Antibody design against a streptococcal relaxase

The target is a truncated MobA family endonuclease relaxase from Streptococcus, possibly a single domain of it: MIELSNTNKQYQEIKDELVLEIAEIDMKLEETQEKIATLNKMVEVLINLKSEDHETRKLAKYDFAQMNMTESITLDRLNTDILKLQQELGNEINEYEEIARRQDSFVKIINTNKFTVLKFHENALLE

The starting antibody Fv, with heavy (H:) and light (L:) chains each numbered sequentially and prefixed to distinguish them from the target, is: VH: QVQLQESGPGLVKPSETLSLTCTVSGYIMFDGTSWNWIRQPFGKGLEWMGYIYGSGDTNFNPSLKNRVTISRDTSKNQFSLKLSSVTAADTAVYYCARLSPSGSFRYWGQGTTVTVSS VL: DIQMTQSPSSLSASVGDRVTITCRASQDIFNSLNWYQQKPGKAPKLLIYYASNLASGVPSRFSGSGSGTDYTFTISSLQPEDIATYFCQQSESLPITFGGGTKLEIK

Predicted starting complex, target first:
């Protein structure tokens, strides 16, 4: 009883830390992907402003205004920013997967400890 | 912004296979991400059906007795559900959702109603 | 399988009231407990994750607490727009399971 409670407390503390760590990188991943999506939309708008189709140009002018785009926003600038964000995303994905591997390794260790403690109960799990 | 959308037939005959697709936009399906199907029969609670990781690894609710298959097509950023041998009990609203690292479903599709009827 | 027992199954309260909903897990779920709001014809919306954390964009009148097997969801001052069904959900162990729901109505 006391040993099981202490093991549960240790499990809880480490779980909290790992969950917060991977959740933080997941939030960064979402933010980075949203930034990339926004910039890709801006690229589409700049291309469509020069479309031969009148309705395409009209929608692009509307989108340009709605996104508060200005003349300072150029294809060269957008492409540079997209490349930086794509590299940042790749780094964030690598970090996410590294933390996830550590989390998986920890769960295996704790399950072994839980199994050891549980085998002193009347209904302890076998294995 | 992250968006999920279910698509597929709303009517399925008994004994046939229910098939749905979820299209994901605003988030890349990489190996460590978890993509889920959840259903809600009318007047009842939510039932988790299973998930597929971006890597392709799957886990299914044992209550569905191996009737569930989940697959993904990362080139289209989509994942799909097949539920075989359907009966009237499978009539429900079907949702796709992403399971976050905290174990919560932050992003859901709008839901699609599937009716199993002769 | 971890069973989630949610109570009450329905609740009627007045605007401004404090509302409390509970979920009990059949075994320790180590704070892997989330709360959702669902309005008719809509998908569930995440309100509280990992027992006590407020999801982004969710009003501060919503809160969660608890640990182990016993978890509580609170609306500090009920608003008319809070009419909905509320669910808890655990993700400590597969299969992922949900509580039966609490239908909240205004008197």

All structures and binding outcomes here are computed predictions, not measurements.

Problem: What does H:D31P, in CDR-H1, do to the starting design?

Solution: The modelled interaction is about as strong as before. H:Asp31 sits near Glu97, another negative charge. Proline removes that pairing but only grazes Glu97, while H:Gly32 gains a backbone hydrogen bond to it. Relieving the repulsion seems to offer little, and the starting design remains the template, the best so far on which each trial builds.

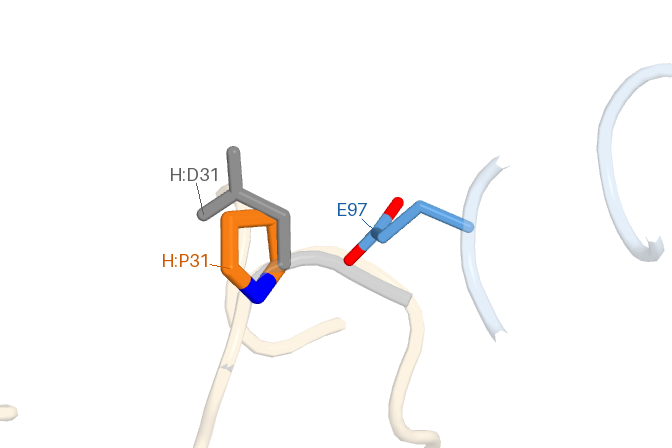
H:D31P beside Glu97, with the old side chain gray, the new one orange and the target's residues blue. Throughout, dashed lines are the polar contacts of just the one model drawn; a bond that most other predictions lack is treated as absent in the text.

Problem: How does L:N53Y, in CDR-L2, fare?

Solution: It performs on a par with the template in silico and is not kept. L:Asn53 has no lasting contact with the target, whereas the larger tyrosine reaches Leu20. An aromatic ring suits a leucine, but this added packing is apparently too little to matter.

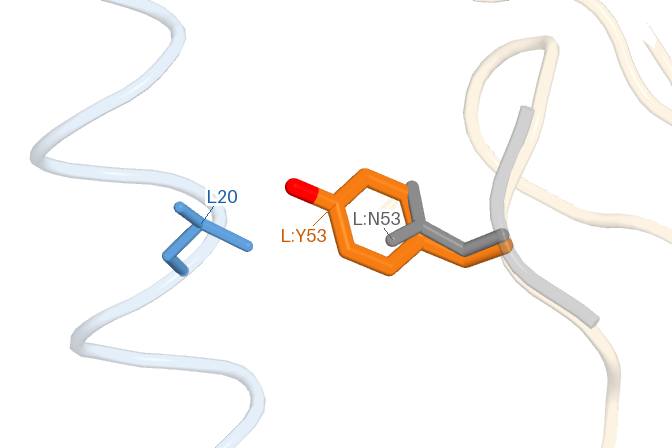
L:N53Y near Leu20.

Problem: What follows from H:G26S/H:Y27N/H:D31L in CDR-H1 together with L:Y50R in CDR-L2?

Solution: The variant is far less likely to bind, by the model, and is dropped. It has no reliable pose, so only the old contacts can guide us. H:Tyr27 hydrogen-bonds to Asp26 and lies against Glu30 and Gln33. L:Tyr50 hydrogen-bonds to Gln12 and Asp16 and rests on Lys15, Asp16 and Val19. Losing two such rings may be costly, and arginine could bring a positive charge near Lys15, but no single change can be blamed.

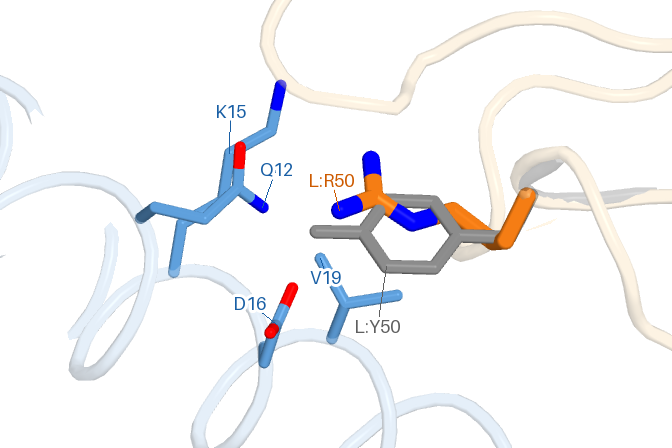
L:Y50R laid onto the template's pose, with Gln12, Lys15, Asp16 and Val19.

Problem: What does one added methyl group, H:G32A in CDR-H1, do?

Solution: The modelled interaction gets stronger, and this variant becomes the template. Glycine only brushes Tyr96 and Glu97, while alanine packs against both. The methyl probably fills a small gap, and it may also steady the loop, since alanine allows fewer backbone shapes.

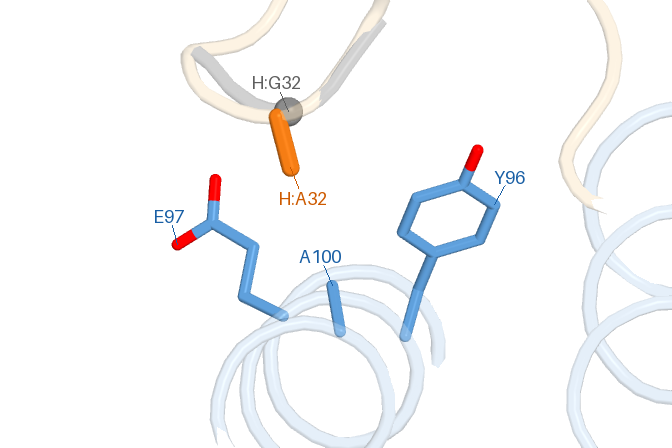
H:G32A with Tyr96, Glu97 and Ala100.

Problem: What happens with L:S32H, in CDR-L1?

Solution: It underperforms by a wide margin in silico and is discarded. Histidine keeps the serine's hydrogen bond to Lys15 and adds packing there. However, nearby L:Phe30 loses its packing on Asn8 and Tyr11 and its backbone hydrogen bond to Gln12. The bulkier side chain seems to gain its own contact by dislodging a more valuable neighbour.

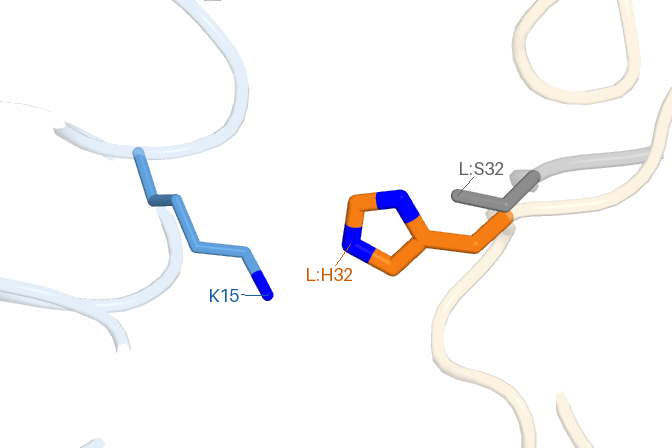
L:S32H beside Lys15.

Problem: How does H:F30M/H:R98Y/L:N31D/L:E92D, spread over four loops, compare with the template?

Solution: The modelled interaction gets much weaker, with no dependable pose, and the template stands. H:Phe30 normally nestles among Leu29, Ile93, Tyr96 and Glu97. H:Arg98 pairs with Asp26 and hydrogen-bonds to Tyr96, while L:Glu92 pairs with Lys15 and hydrogen-bonds to Tyr11. Methionine lacks the flat ring, tyrosine the charge and aspartate the reach. L:N31D also adds an acid near Asp16. Any of these could contribute.

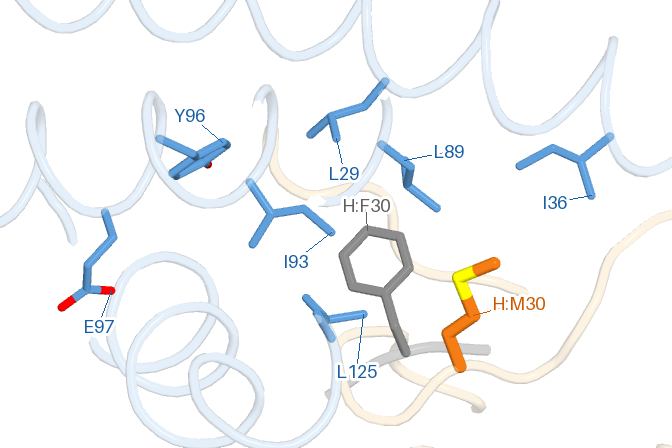
H:F30M with target residues including Leu29, Ile93, Tyr96 and Glu97.

Problem: What comes of H:P101L/H:R106I, both in CDR-H3?

Solution: This variant outperforms the template in silico and replaces it. H:Pro101 packs against Ile22, Asp26 and Tyr96. Leucine gives up Asp26 but reaches Ile99 and Ala100, and its backbone hydrogen-bonds to Gln103. H:Ser102 also settles onto Ile22. Meanwhile, H:R106I removes a salt bridge to Glu30, and H:Tyr27 loses Asp26 and Glu30. Fuller cover of a hydrophobic patch plausibly outweighs those losses, though neither change is tested alone.

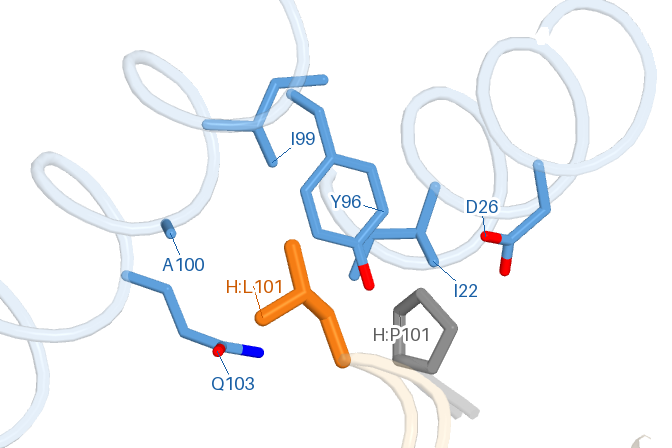
H:P101L with Ile22, Asp26, Tyr96, Ile99, Ala100 and Gln103.

Problem: What is the effect of H:G26Y/H:Y27N/H:F30Y/L:F30Y, in the first CDR of each chain?

Solution: By the model, binding becomes far less likely, so none is kept. H:Tyr26 scarcely reaches Gln33, and H:Asn27 loses the packing its predecessor had there. H:Tyr30 holds Ile93 and Tyr96 but loses Leu29 and Glu97, while L:Tyr30 trades packing on Gln12 for a hydrogen bond to Asn8. The pose moves, breaking the H:Ile28 backbone bond to Gln33 and the H:Arg98 salt bridge. The damage seems concentrated around CDR-H1.

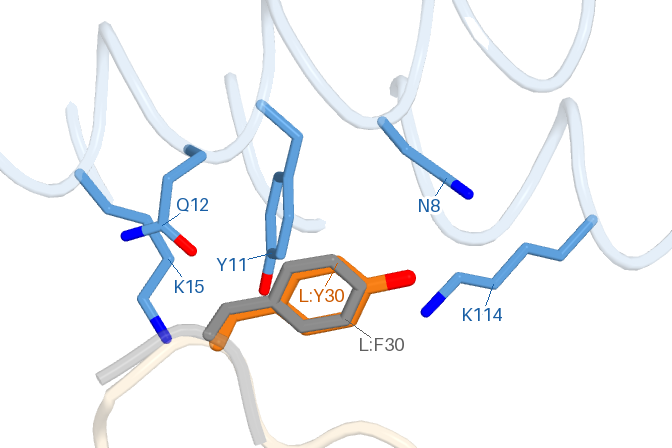
L:F30Y with Asn8, Tyr11, Gln12, Lys15 and Lys114.

Problem: Where does H:Y27Q/H:I28N/H:A32L/L:Y50R, in CDR-H1 and CDR-L2, lead?

Solution: The variant badly underperforms in silico, yields no trustworthy pose and is set aside. The changes alter both residues that hold Gln33, enlarge the alanine against Tyr96, and remove the L:Tyr50 ring and hydroxyl. Both variants with L:Y50R lose their pose, but both also replace H:Tyr27, among other changes, so the cause stays open.

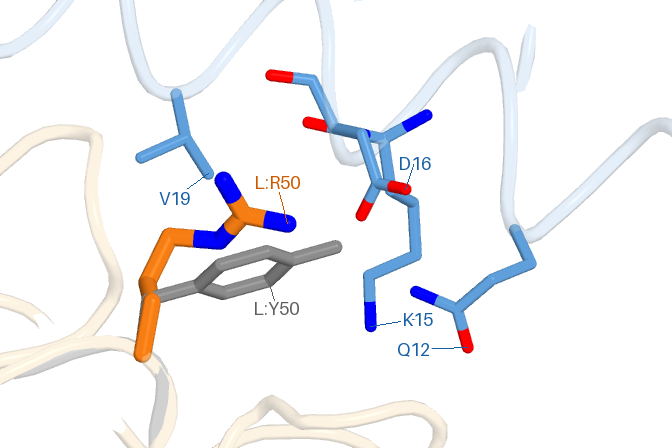
L:Y50R laid onto the template's pose, with Gln12, Lys15, Asp16 and Val19.

Problem: What about H:F30Y/L:N31I, in CDR-H1 and CDR-L1?

Solution: The modelled interaction gets far weaker, and the template stays. No convincing pose emerges. L:Asn31 has only glancing contact with Gln12 and Asp16, polar partners ill suited to isoleucine. H:F30Y adds a hydroxyl where the ring meets Leu29 and Ile93, which may be hard to bury. Every variant replacing H:Phe30 fares very poorly, although each carries other changes.

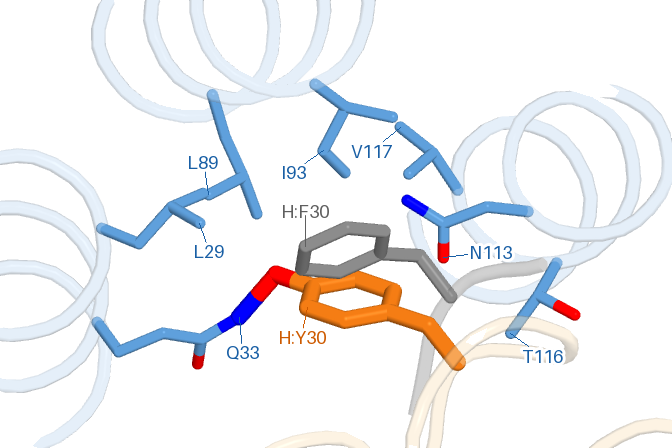
H:F30Y with target residues including Leu29, Gln33, Leu89 and Ile93.

Problem: How does H:D31G/H:T33S/H:L101P/L:N53Y, which includes a return to proline in CDR-H3, perform?

Solution: It is less likely to bind, by the model, and is not adopted. Proline regains Asp26 but loses Ile99, Ala100 and Gln103, and H:Ser102 leaves Ile22 as the pose shifts. H:Gly31 keeps the backbone bond to Glu97 without the repulsion, H:Ser33 loses a faint touch on Tyr96, and L:Tyr53 reaches Leu20. The result supports a role for H:Leu101 without isolating it.

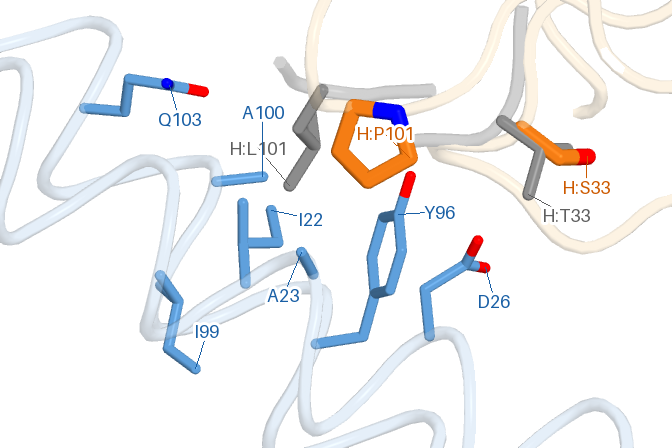
H:L101P/H:T33S with target residues including Ile22, Asp26, Tyr96, Ile99, Ala100 and Gln103.

Problem: What does L:N53Y do alone on the present template?

Solution: The modelled interaction is essentially unchanged, and so is the template. Tyrosine again packs against Leu20, where asparagine makes no stable contact. The position appears to tolerate a ring without gaining much from it.

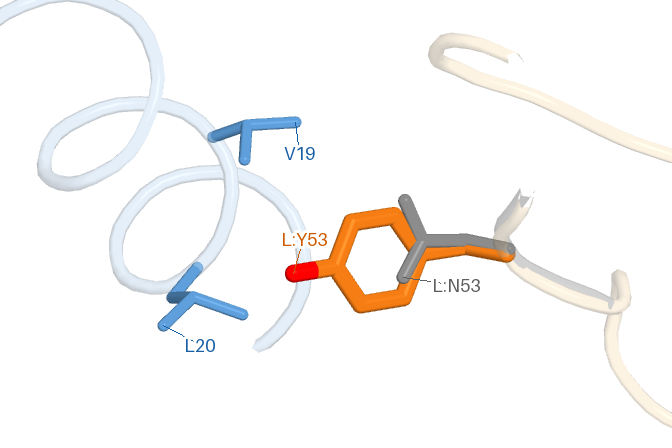
L:N53Y near Val19 and Leu20.

Problem: What results from H:D31P/H:A32Y/H:S34A/H:L101P, in and around CDR-H1 and CDR-H3?

Solution: The variant underperforms in silico and is dropped. H:Tyr32 packs on Glu97, Ala100 and Arg101, H:Pro31 leans on Glu97, and position H:34 stays out of contact. The pose shifts and H:Tyr27 recovers Asp26 and Glu30, but H:Pro101 again gives up Ile99, Ala100 and Gln103. The gains around CDR-H1 apparently cannot make up for the losses in CDR-H3.

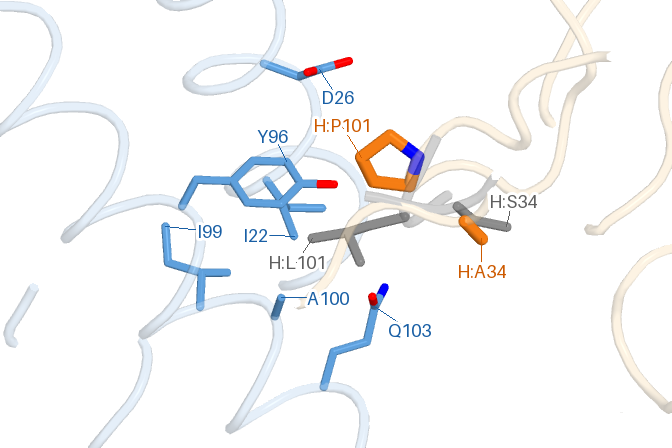
H:L101P/H:S34A with Ile22, Asp26, Tyr96, Ile99, Ala100 and Gln103.

Problem: How does H:A32F/L:F30N, adding a ring to CDR-H1 and taking one from CDR-L1, turn out?

Solution: The model finds it less likely to bind, and the template holds. H:Phe32 spreads over Tyr96, Glu97, Ala100 and Arg101, though H:Leu101 loses Ile99 and H:Asp31 its backbone bond to Glu97. L:Asn30 keeps only a backbone bond to Lys15, giving up the ring's packing on Asn8, Tyr11, Gln12 and Lys15. As with L:S32H, loosening this patch accompanies a poorer prediction, though H:Phe32 may share the blame.

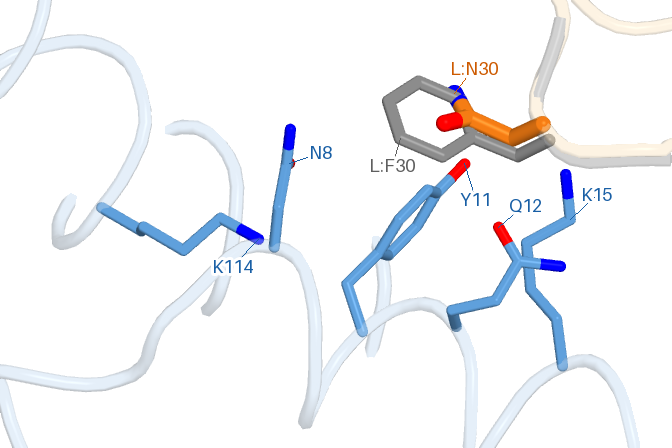
L:F30N with Asn8, Tyr11, Gln12, Lys15 and Lys114.

Problem: What does H:A32G/H:T33S/H:S100D/H:S102A, in CDR-H1 and CDR-H3, bring?

Solution: The modelled interaction gets much weaker, and these changes are rejected. H:Gly32 and H:Ser33 withdraw from Tyr96, and H:Ala102 only skims Ile22. H:Asp100 puts a negative charge beside Asp26, and H:Arg98 loses its bonds to Asp26 and Tyr96. Thinner packing and charge repulsion probably act together.

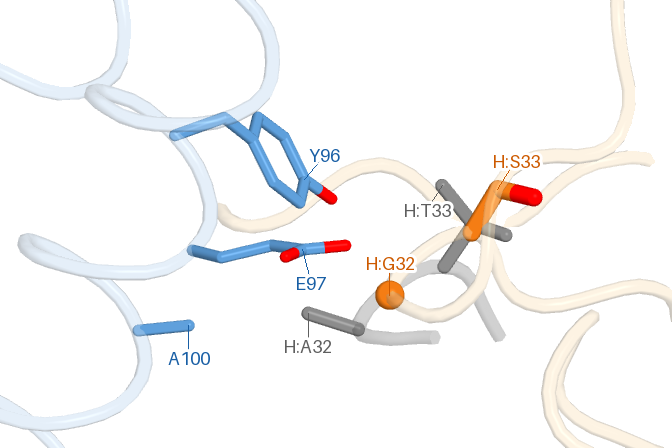
H:A32G/H:T33S with Tyr96, Glu97 and Ala100.

Problem: What is the outcome of H:G26A/H:R98K/H:S104T/L:N53Y, across CDR-H1, CDR-H3 and CDR-L2?

Solution: The variant is more likely to bind, by the model, and becomes the template. H:Lys98 keeps the hydrogen bond to Tyr96 but loses the salt bridge to Asp26, which thus appears dispensable. H:Thr33 now packs on Tyr96, and L:Tyr53 covers Val19 as well as Leu20. H:Ala26 lightly touches Gln33 and Ala37, and H:Thr104, like the serine, has no stable contact. Since L:N53Y alone makes no clear difference, the other changes probably contribute, but the contacts do not show which.

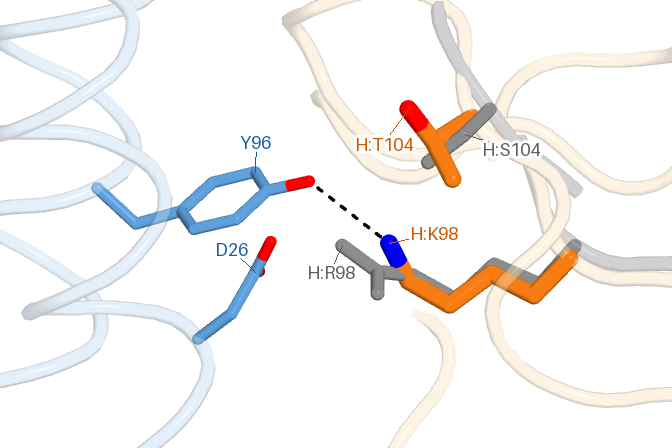
H:R98K/H:S104T with Asp26 and Tyr96.

The best design overall carries H:G26A/H:G32A/H:R98K/H:P101L/H:S104T/H:R106I/L:N53Y. It far outperforms the starting design in silico, and its interface is predicted with confidence: VH: QVQLQESGPGLVKPSETLSLTCTVSAYIMFDATSWNWIRQPFGKGLEWMGYIYGSGDTNFNPSLKNRVTISRDTSKNQFSLKLSSVTAADTAVYYCAKLSLSGTFIYWGQGTTVTVSS VL: DIQMTQSPSSLSASVGDRVTITCRASQDIFNSLNWYQQKPGKAPKLLIYYASYLASGVPSRFSGSGSGTDYTFTISSLQPEDIATYFCQQSESLPITFGGGTKLEIK

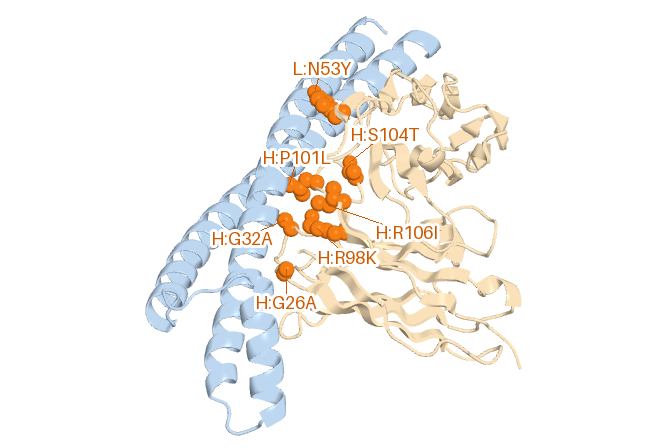
The whole final complex, with the target pale blue, the binder pale orange and the side chains that differ from the start as orange spheres.

What does this helical target want from a binder? The predictions favor close packing around Tyr96: phenylalanine at H:30 against Leu29 and Ile93, alanine at H:32, and leucine at H:101 reaching Ile22, Ile99 and Ala100. H:Thr33 and a hydrogen bond from H:Lys98 complete that patch, while H:Tyr27 and the H:Ile28 backbone hold Gln33, and H:Tyr107 holds Glu30. On the light chain, they favor aromatic rings at L:30 and L:50 along the stretch from Asn8 to Val19, with a small serine at L:32 and a glutamate at L:92 to meet Lys15.

The clearest thing to avoid is histidine's bulk at L:32. Combined changes also argue, less directly, against replacing the rings at H:27, H:30, L:30 or L:50, restoring proline at H:101, or placing an acid beside Asp26. Side chains larger than alanine at H:32 appear only in variants that underperform. The predicted gains come with snugger packing, even where salt bridges to Asp26 and Glu30 are given up.